Q: What are the two sequences?

A: The target is a Nostocales protein of the cold-shock DNA-binding family, possibly just one domain of it: MQTPLQVTFRNVQSSATVESKIREYVEKLNKLYNRITSCRVVVDLPHRNQNKGKLYHVQIDLTVPQGELVINRNPSQNQSHTNLYVALHDAFDIAKRQLISHLDMQRKV

The starting design is a 77-residue minibinder: SASIRRIRESFSFSDDPETERLLDDLERIMDIGERDPEAGLRALEDFRRRVEERPDSPDFEKLQLAFFEAWIEIDLS

Modelled complex:
Amino acid sequence: MQTPLQVTFRNVQSSATVESKIREYVEKLNKLYNRITSCRVVVDLPHRNQNKGKLYHVQIDLTVPQGELVINRNPSQNQSHTNLYVALHDAFDIAKRQLISHLDMQRKV
Amino acid sequence: SASIRRIRESFSFSDDPETERLLDDLERIMDIGERDPEAGLRALEDFRRRVEERPDSPDFEKLQLAFFEAWIEIDLS
Repeated sequence: MQTPLQVTFRNVQSSATVESKIREYVEKLNKLYNRITSCRVVVDLPHRNQNKGKLYHVQIDLTVPQGELVINRNPSQNQSHTNLYVALHDAFDIAKRQLISHLDMQRKV
Repeated sequence: SASIRRIRESFSFSDDPETERLLDDLERIMDIGERDPEAGLRALEDFRRRVEERPDSPDFEKLQLAFFEAWIEIDLS
């Protein structure tokens, strides 16, 4: 059974291709770590930056047995991204690293 | 691989010769990543930079999607 996944597009045209690739990555994470009970992703383009074009915001909420790991990448200095796929890549790389760190802390007793 | 074939099919009308070179390199990168994911991911960073150097390319968005798809294939292999 696939990990429950919700992908929400705000001010961005929804994309079945993007959602399918997000699902593929979440399933790879869960096969490896087996601790994700659900995942919620919000992709937002709240306003265009008139000097730099599009600035994407990506939020990832991972639900694990003992709580939530929240990756909230608001547009900020080095976290603002003008390309959707780069923004998603960077957000999921952070989510992966935070999941690994969370699991390592639980194993060190 | 089947993943690179699917990716190339989305570029069926491109006349940009740099796009073809980038897709050839992406195929090589994916082959590298199958055997050595860390090496594949390093090479993929170079691919990303080459795509970003040409934001006015008619294939810019498709190449950024290709980067994302390749990354998903290689990472956690």

Q: Where does the binder sit?

A: Mainly its fourth helix lies against a largely helical site on the target. T17, K21, E24, Y25, K28, L29 and L32 form one side, while loop residue N83 joins Y85, V86, L88, H89, F92, D93 and K96 on the other. Every structure and outcome here is predicted by a model, with no binding measured.

Q: The first round tries F68H in the binder's fourth helix. What happens?

A: It ranks far worse than the start. F68 nestles among the target's K21, Y85, L88 and H89, and with histidine the model cannot place the binder reliably. A smaller, polar ring probably suits this largely nonpolar pocket poorly.

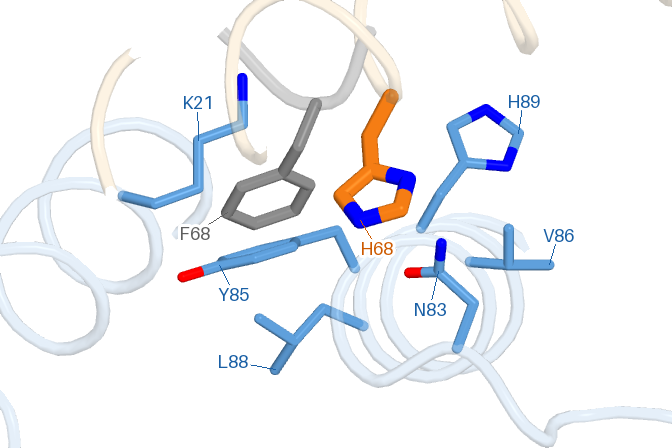
F68H beside target K21, N83, Y85, V86, L88 and H89, with the old side chain gray, the new one orange and target residues blue. These views use one predicted model apiece and draw its polar contacts as dashes; only those that persist from model to model count as bonds in the text.

Q: What about S77L, at the binder's tail?

A: This ranks worse. Serine only grazes target K28, and leucine finds no lasting partner, so it may add hydrophobic surface with nothing to bury it.

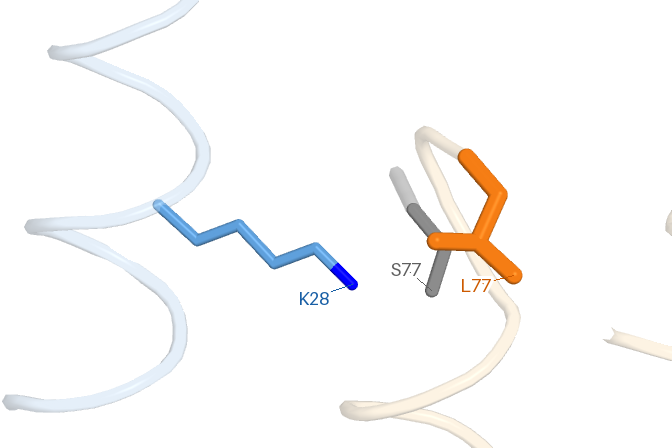
S77L with target K28.

Q: And F67W, back in the fourth helix?

A: It ranks better and becomes the running best. Phenylalanine rests on target H89, whereas tryptophan also reaches Y85 and V86. The broader ring seems to outweigh losses elsewhere, including the salt bridge from binder R48 to target D90.

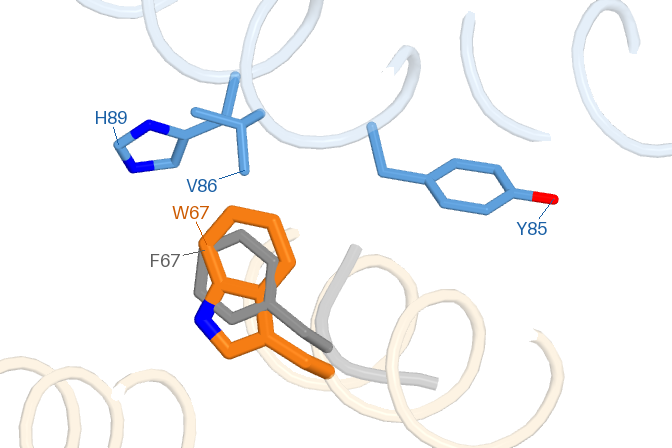
F67W against target Y85, V86 and H89.

Q: How does Q64S do, a turn earlier in that helix?

A: The design ranks better again, so S64 is kept alongside W67. Both glutamine and serine hydrogen-bond to target N83 and touch Y85. Binder F68 regains a contact with target H89 that was lost in the previous round, so the shorter side chain may let the helix settle more snugly.

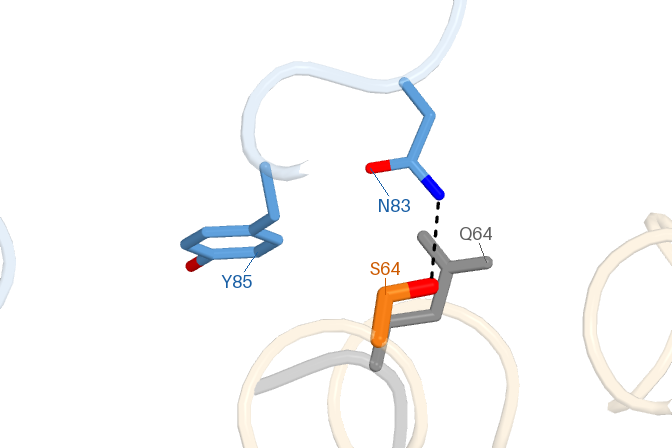
Q64S with target N83 and Y85.

Q: What does D75L do, near the helix's end?

A: It ranks far worse than the running best. D75 hydrogen-bonds to target Y25, forms a salt bridge with K96 and bonds through the backbone to K28. Leucine cannot make those side-chain bonds, which may be why no dependable complex emerges.

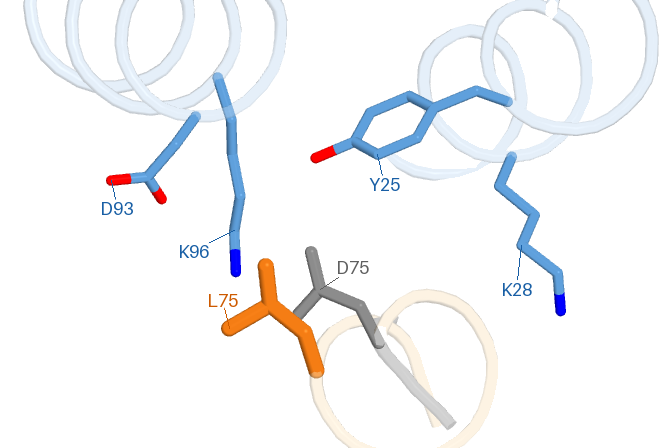
D75L with target Y25, K28, D93 and K96.

Q: Next is E69I, midway along the helix.

A: The ranking is about level, and E69 stays. Either side chain leans on target K21, probably using the lysine's hydrocarbon stem. Contacts gained and lost elsewhere appear to cancel.

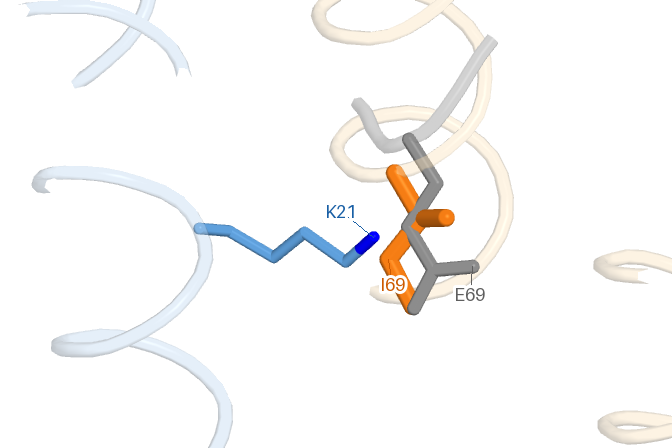
E69I beside target K21.

Q: And reversing the charge, with E69R?

A: Again there is little change, and it is not kept. Arginine still lies against target K21 despite their like charges, suggesting that charge matters little at this position.

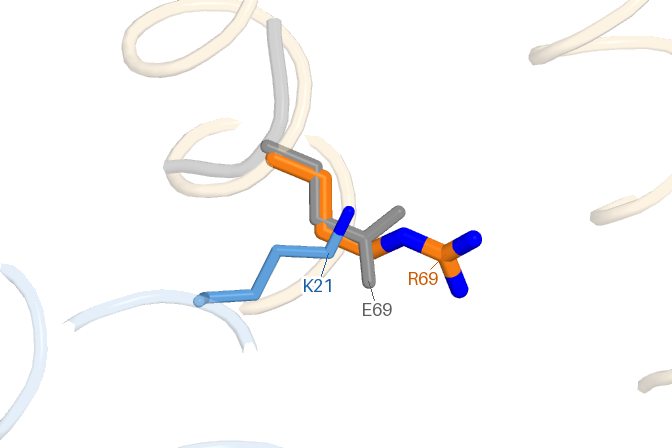
E69R beside target K21.

Q: How does D75W fare?

A: Far worse than the running best. Tryptophan lies against target K28 and keeps the backbone bond to it, but gives up aspartate's links to Y25 and K96. Binder I72 and E73 also lose their backbone bonds to K28, so the bulky ring may disturb the end of the helix.

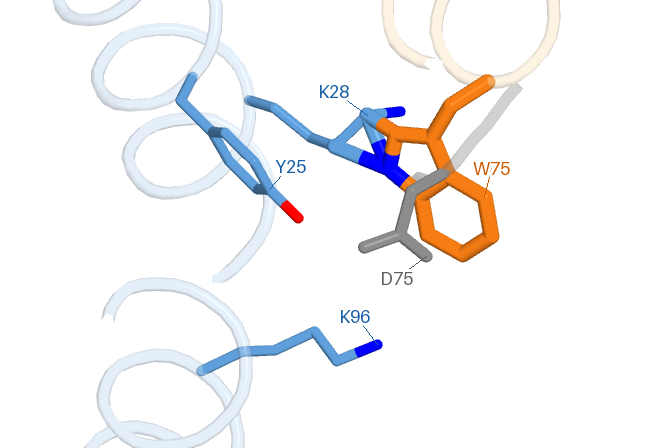
D75W with target Y25, K28 and K96.

Q: What comes of E61Y/F68Y/I74T/S77A together?

A: The combination ranks far worse, and the binder shifts on the target. Y61 reaches target V18 and L84 and makes a backbone bond to Y85, which glutamate only brushed. Y68 touches V86 in place of L88, while T74 and A77 lose their predecessors' faint contact with K28. Tyrosine's hydroxyl may fit poorly at 68, but no single substitution can be blamed.

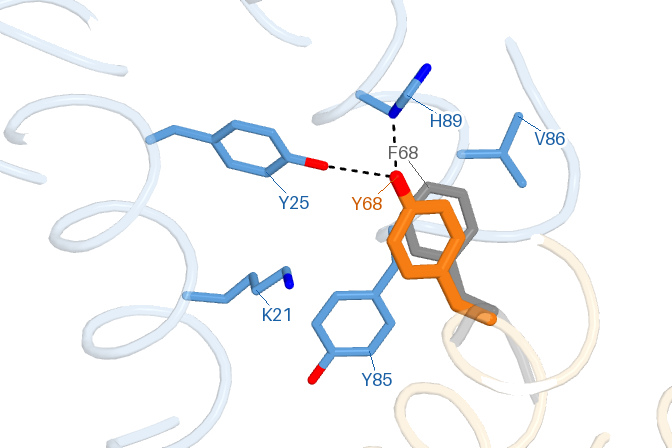
F68Y with target K21, Y25, Y85, V86 and H89, the old binder laid onto the new pose.

Q: What about W71F, in the same helix?

A: That ranks worse. Both rings contact target Y25 and H89, but the backbone bonds from binder I72 and E73 to target K28 disappear. Tryptophan's larger surface probably fills the space better and steadies its neighbours.

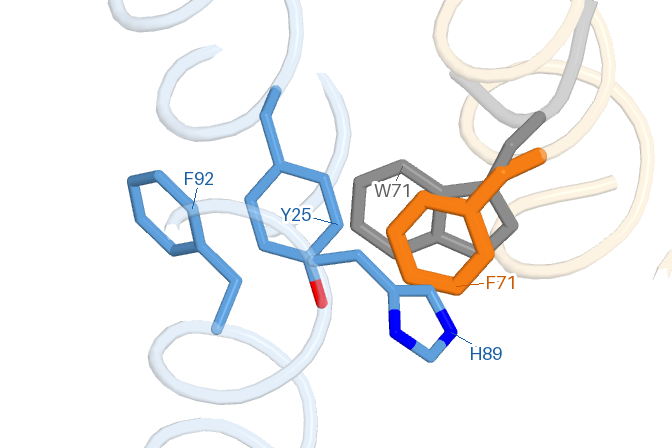
W71F with target Y25, H89 and F92.

Q: And D75P?

A: Proline ranks worse, though the drop is smaller than with leucine or tryptophan. It only skims target K28, forfeiting aspartate's bonds to Y25 and K96. A new backbone bond from binder I74 to K28 may partly compensate.

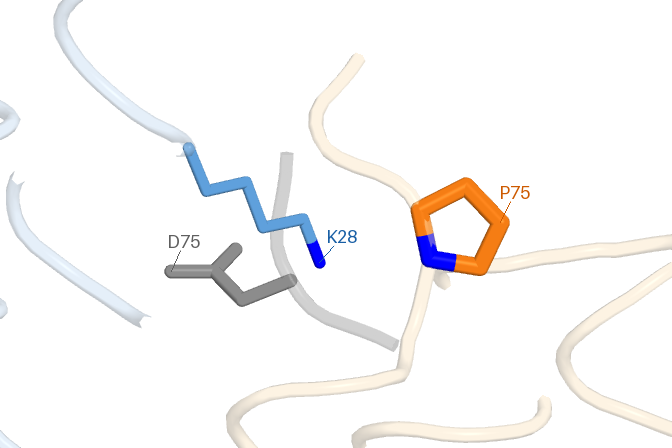
D75P near target K28, the old binder laid onto the new pose.

Q: What does I72V change?

A: The ranking hardly moves, so I72 remains. Valine keeps isoleucine's contacts with target K21 and Y25 and the backbone bond to K28, and it also touches E24. A slightly smaller branched side chain appears to serve equally well.

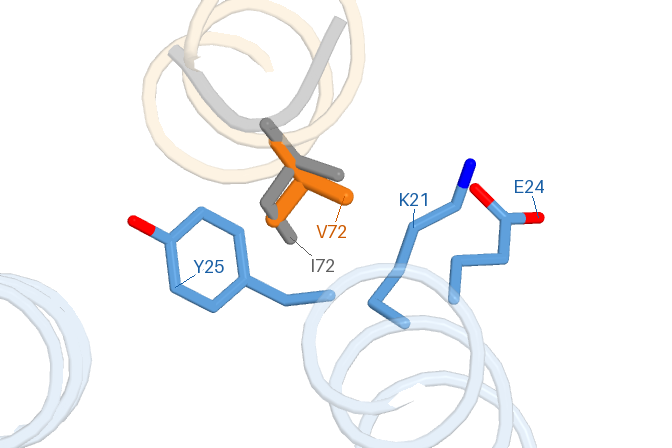
I72V with target K21, E24 and Y25.

Q: How does E69A/W71S/L76Y/S77I turn out?

A: It ranks far worse. A69 scarcely reaches target K21, and I77 has no stable partner. Y76 meets the same target residues as leucine: Y25, K28, L29 and K96. S71 loses Y25 and nearly loses H89. Removing that ring is a plausible cause, given W71F, but this round does not isolate it.

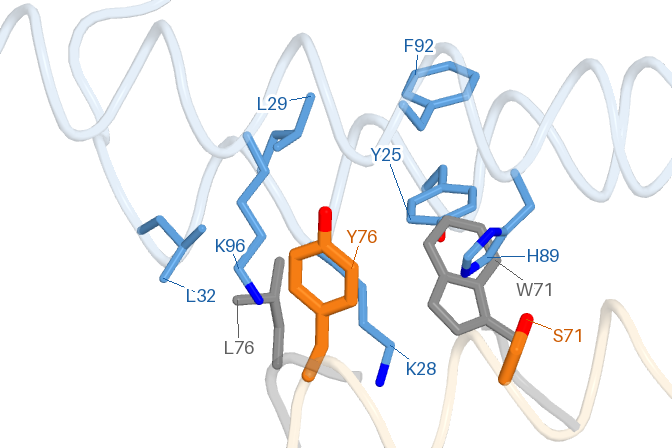
L76Y and W71S with target Y25, K28, L29, L32, H89, F92 and K96.

Q: And E61R/F68I/E69I/E73Q?

A: This also ranks far worse, and the model finds no trustworthy placement. Before, binder E61 brushed target Y85, E69 leaned on K21, E73 made a backbone bond to K28 and F68 filled its pocket. E69I was harmless alone, so suspicion falls on losing the F68 ring, although the substitutions at 61 and 73 could contribute.

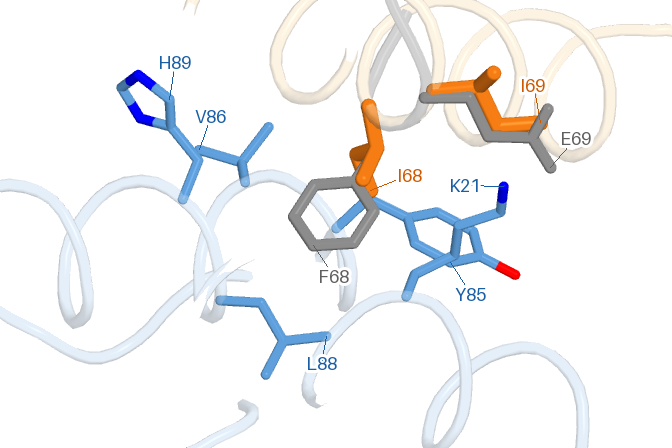
F68I and E69I with target K21, Y85, V86, L88 and H89, the variant laid onto the earlier design's pose.

Q: What happens with R48M/E69S/D75L/L76F?

A: It ranks better, and all four carry forward into the running best. M48, in the binder's third helix, rests on target V86, which arginine hardly reached. S69 hydrogen-bonds to target K21, where glutamate simply leaned. L75 lies against Y25 without aspartate's polar bonds, and F76 covers Y25, K28 and L29, losing leucine's contact with K96.

D75L ranked far worse alone, so its effect depends on the accompanying substitutions. Perhaps L75 and F76 form a hydrophobic patch around target Y25 that replaces the polar bonds, but this round cannot divide the credit.

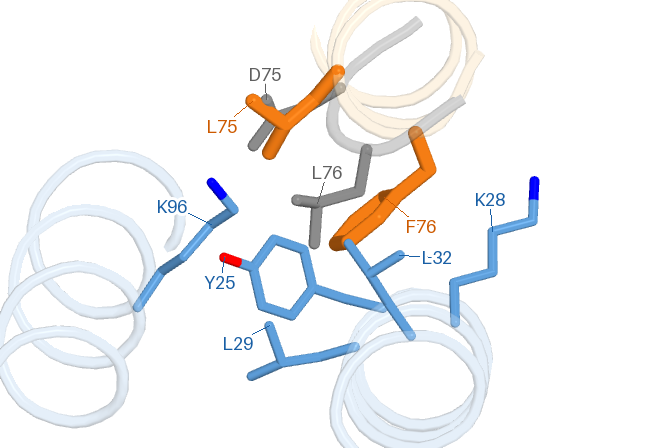
L76F and D75L with target Y25, K28, L29, L32 and K96.

Q: What does F76L do on this background?

A: It ranks far worse, so F76 stays. Leucine touches target K28 and L32 but lets go of Y25 and L29, and binder W67 loses target Y85. This isolates position 76: with M48, S69 and L75 present, phenylalanine matters, probably because its ring spans a surface that leucine no longer covers.

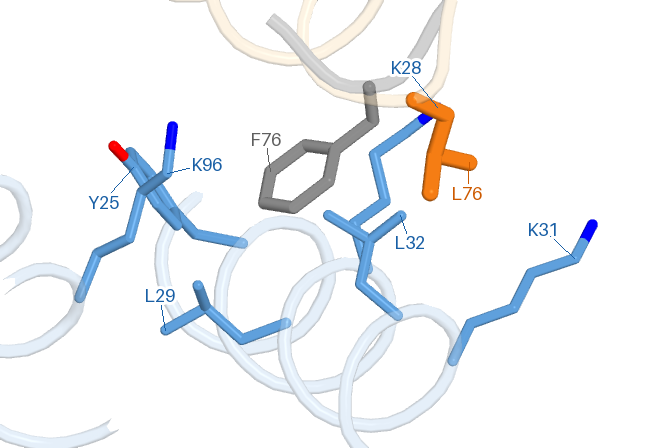
F76L with target Y25, K28, L29, K31, L32 and K96.

Q: Which design comes out best overall?

A: The one carrying R48M/Q64S/F67W/E69S/D75L/L76F. It ranks far better than the start, and its interface is predicted with confidence: SASIRRIRESFSFSDDPETERLLDDLERIMDIGERDPEAGLRALEDFMRRVEERPDSPDFEKLSLAWFSAWIEILFS

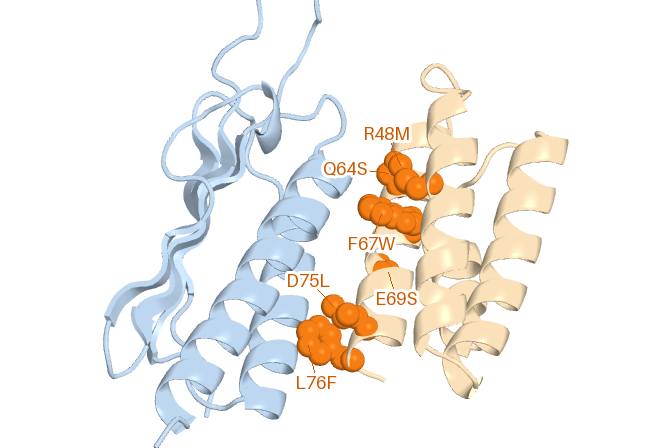
The whole final complex, with the target pale blue, the binder pale orange and side chains that differ from the start as orange spheres.

Q: So what does this target want from a binder?

A: The predictions favor a helix with an aromatic face: W67 across target Y85, V86 and H89, F68 in the pocket of K21, Y85, L88 and H89, and W71 between Y25 and H89. Binder L65 and a branched hydrophobic residue at 72 flank these rings, and a small serine at 64 bonds to target N83. Position 69 tolerates varied side chains beside target K21.

Around target Y25, the predictions accept either D75 with L76, using polar bonds to Y25 and K96, or the hydrophobic L75 with F76, which ranks better in the company of M48 and S69. They disfavor replacing F68, shrinking W71, adding leucine at 77, and giving up D75 while position 76 is still leucine.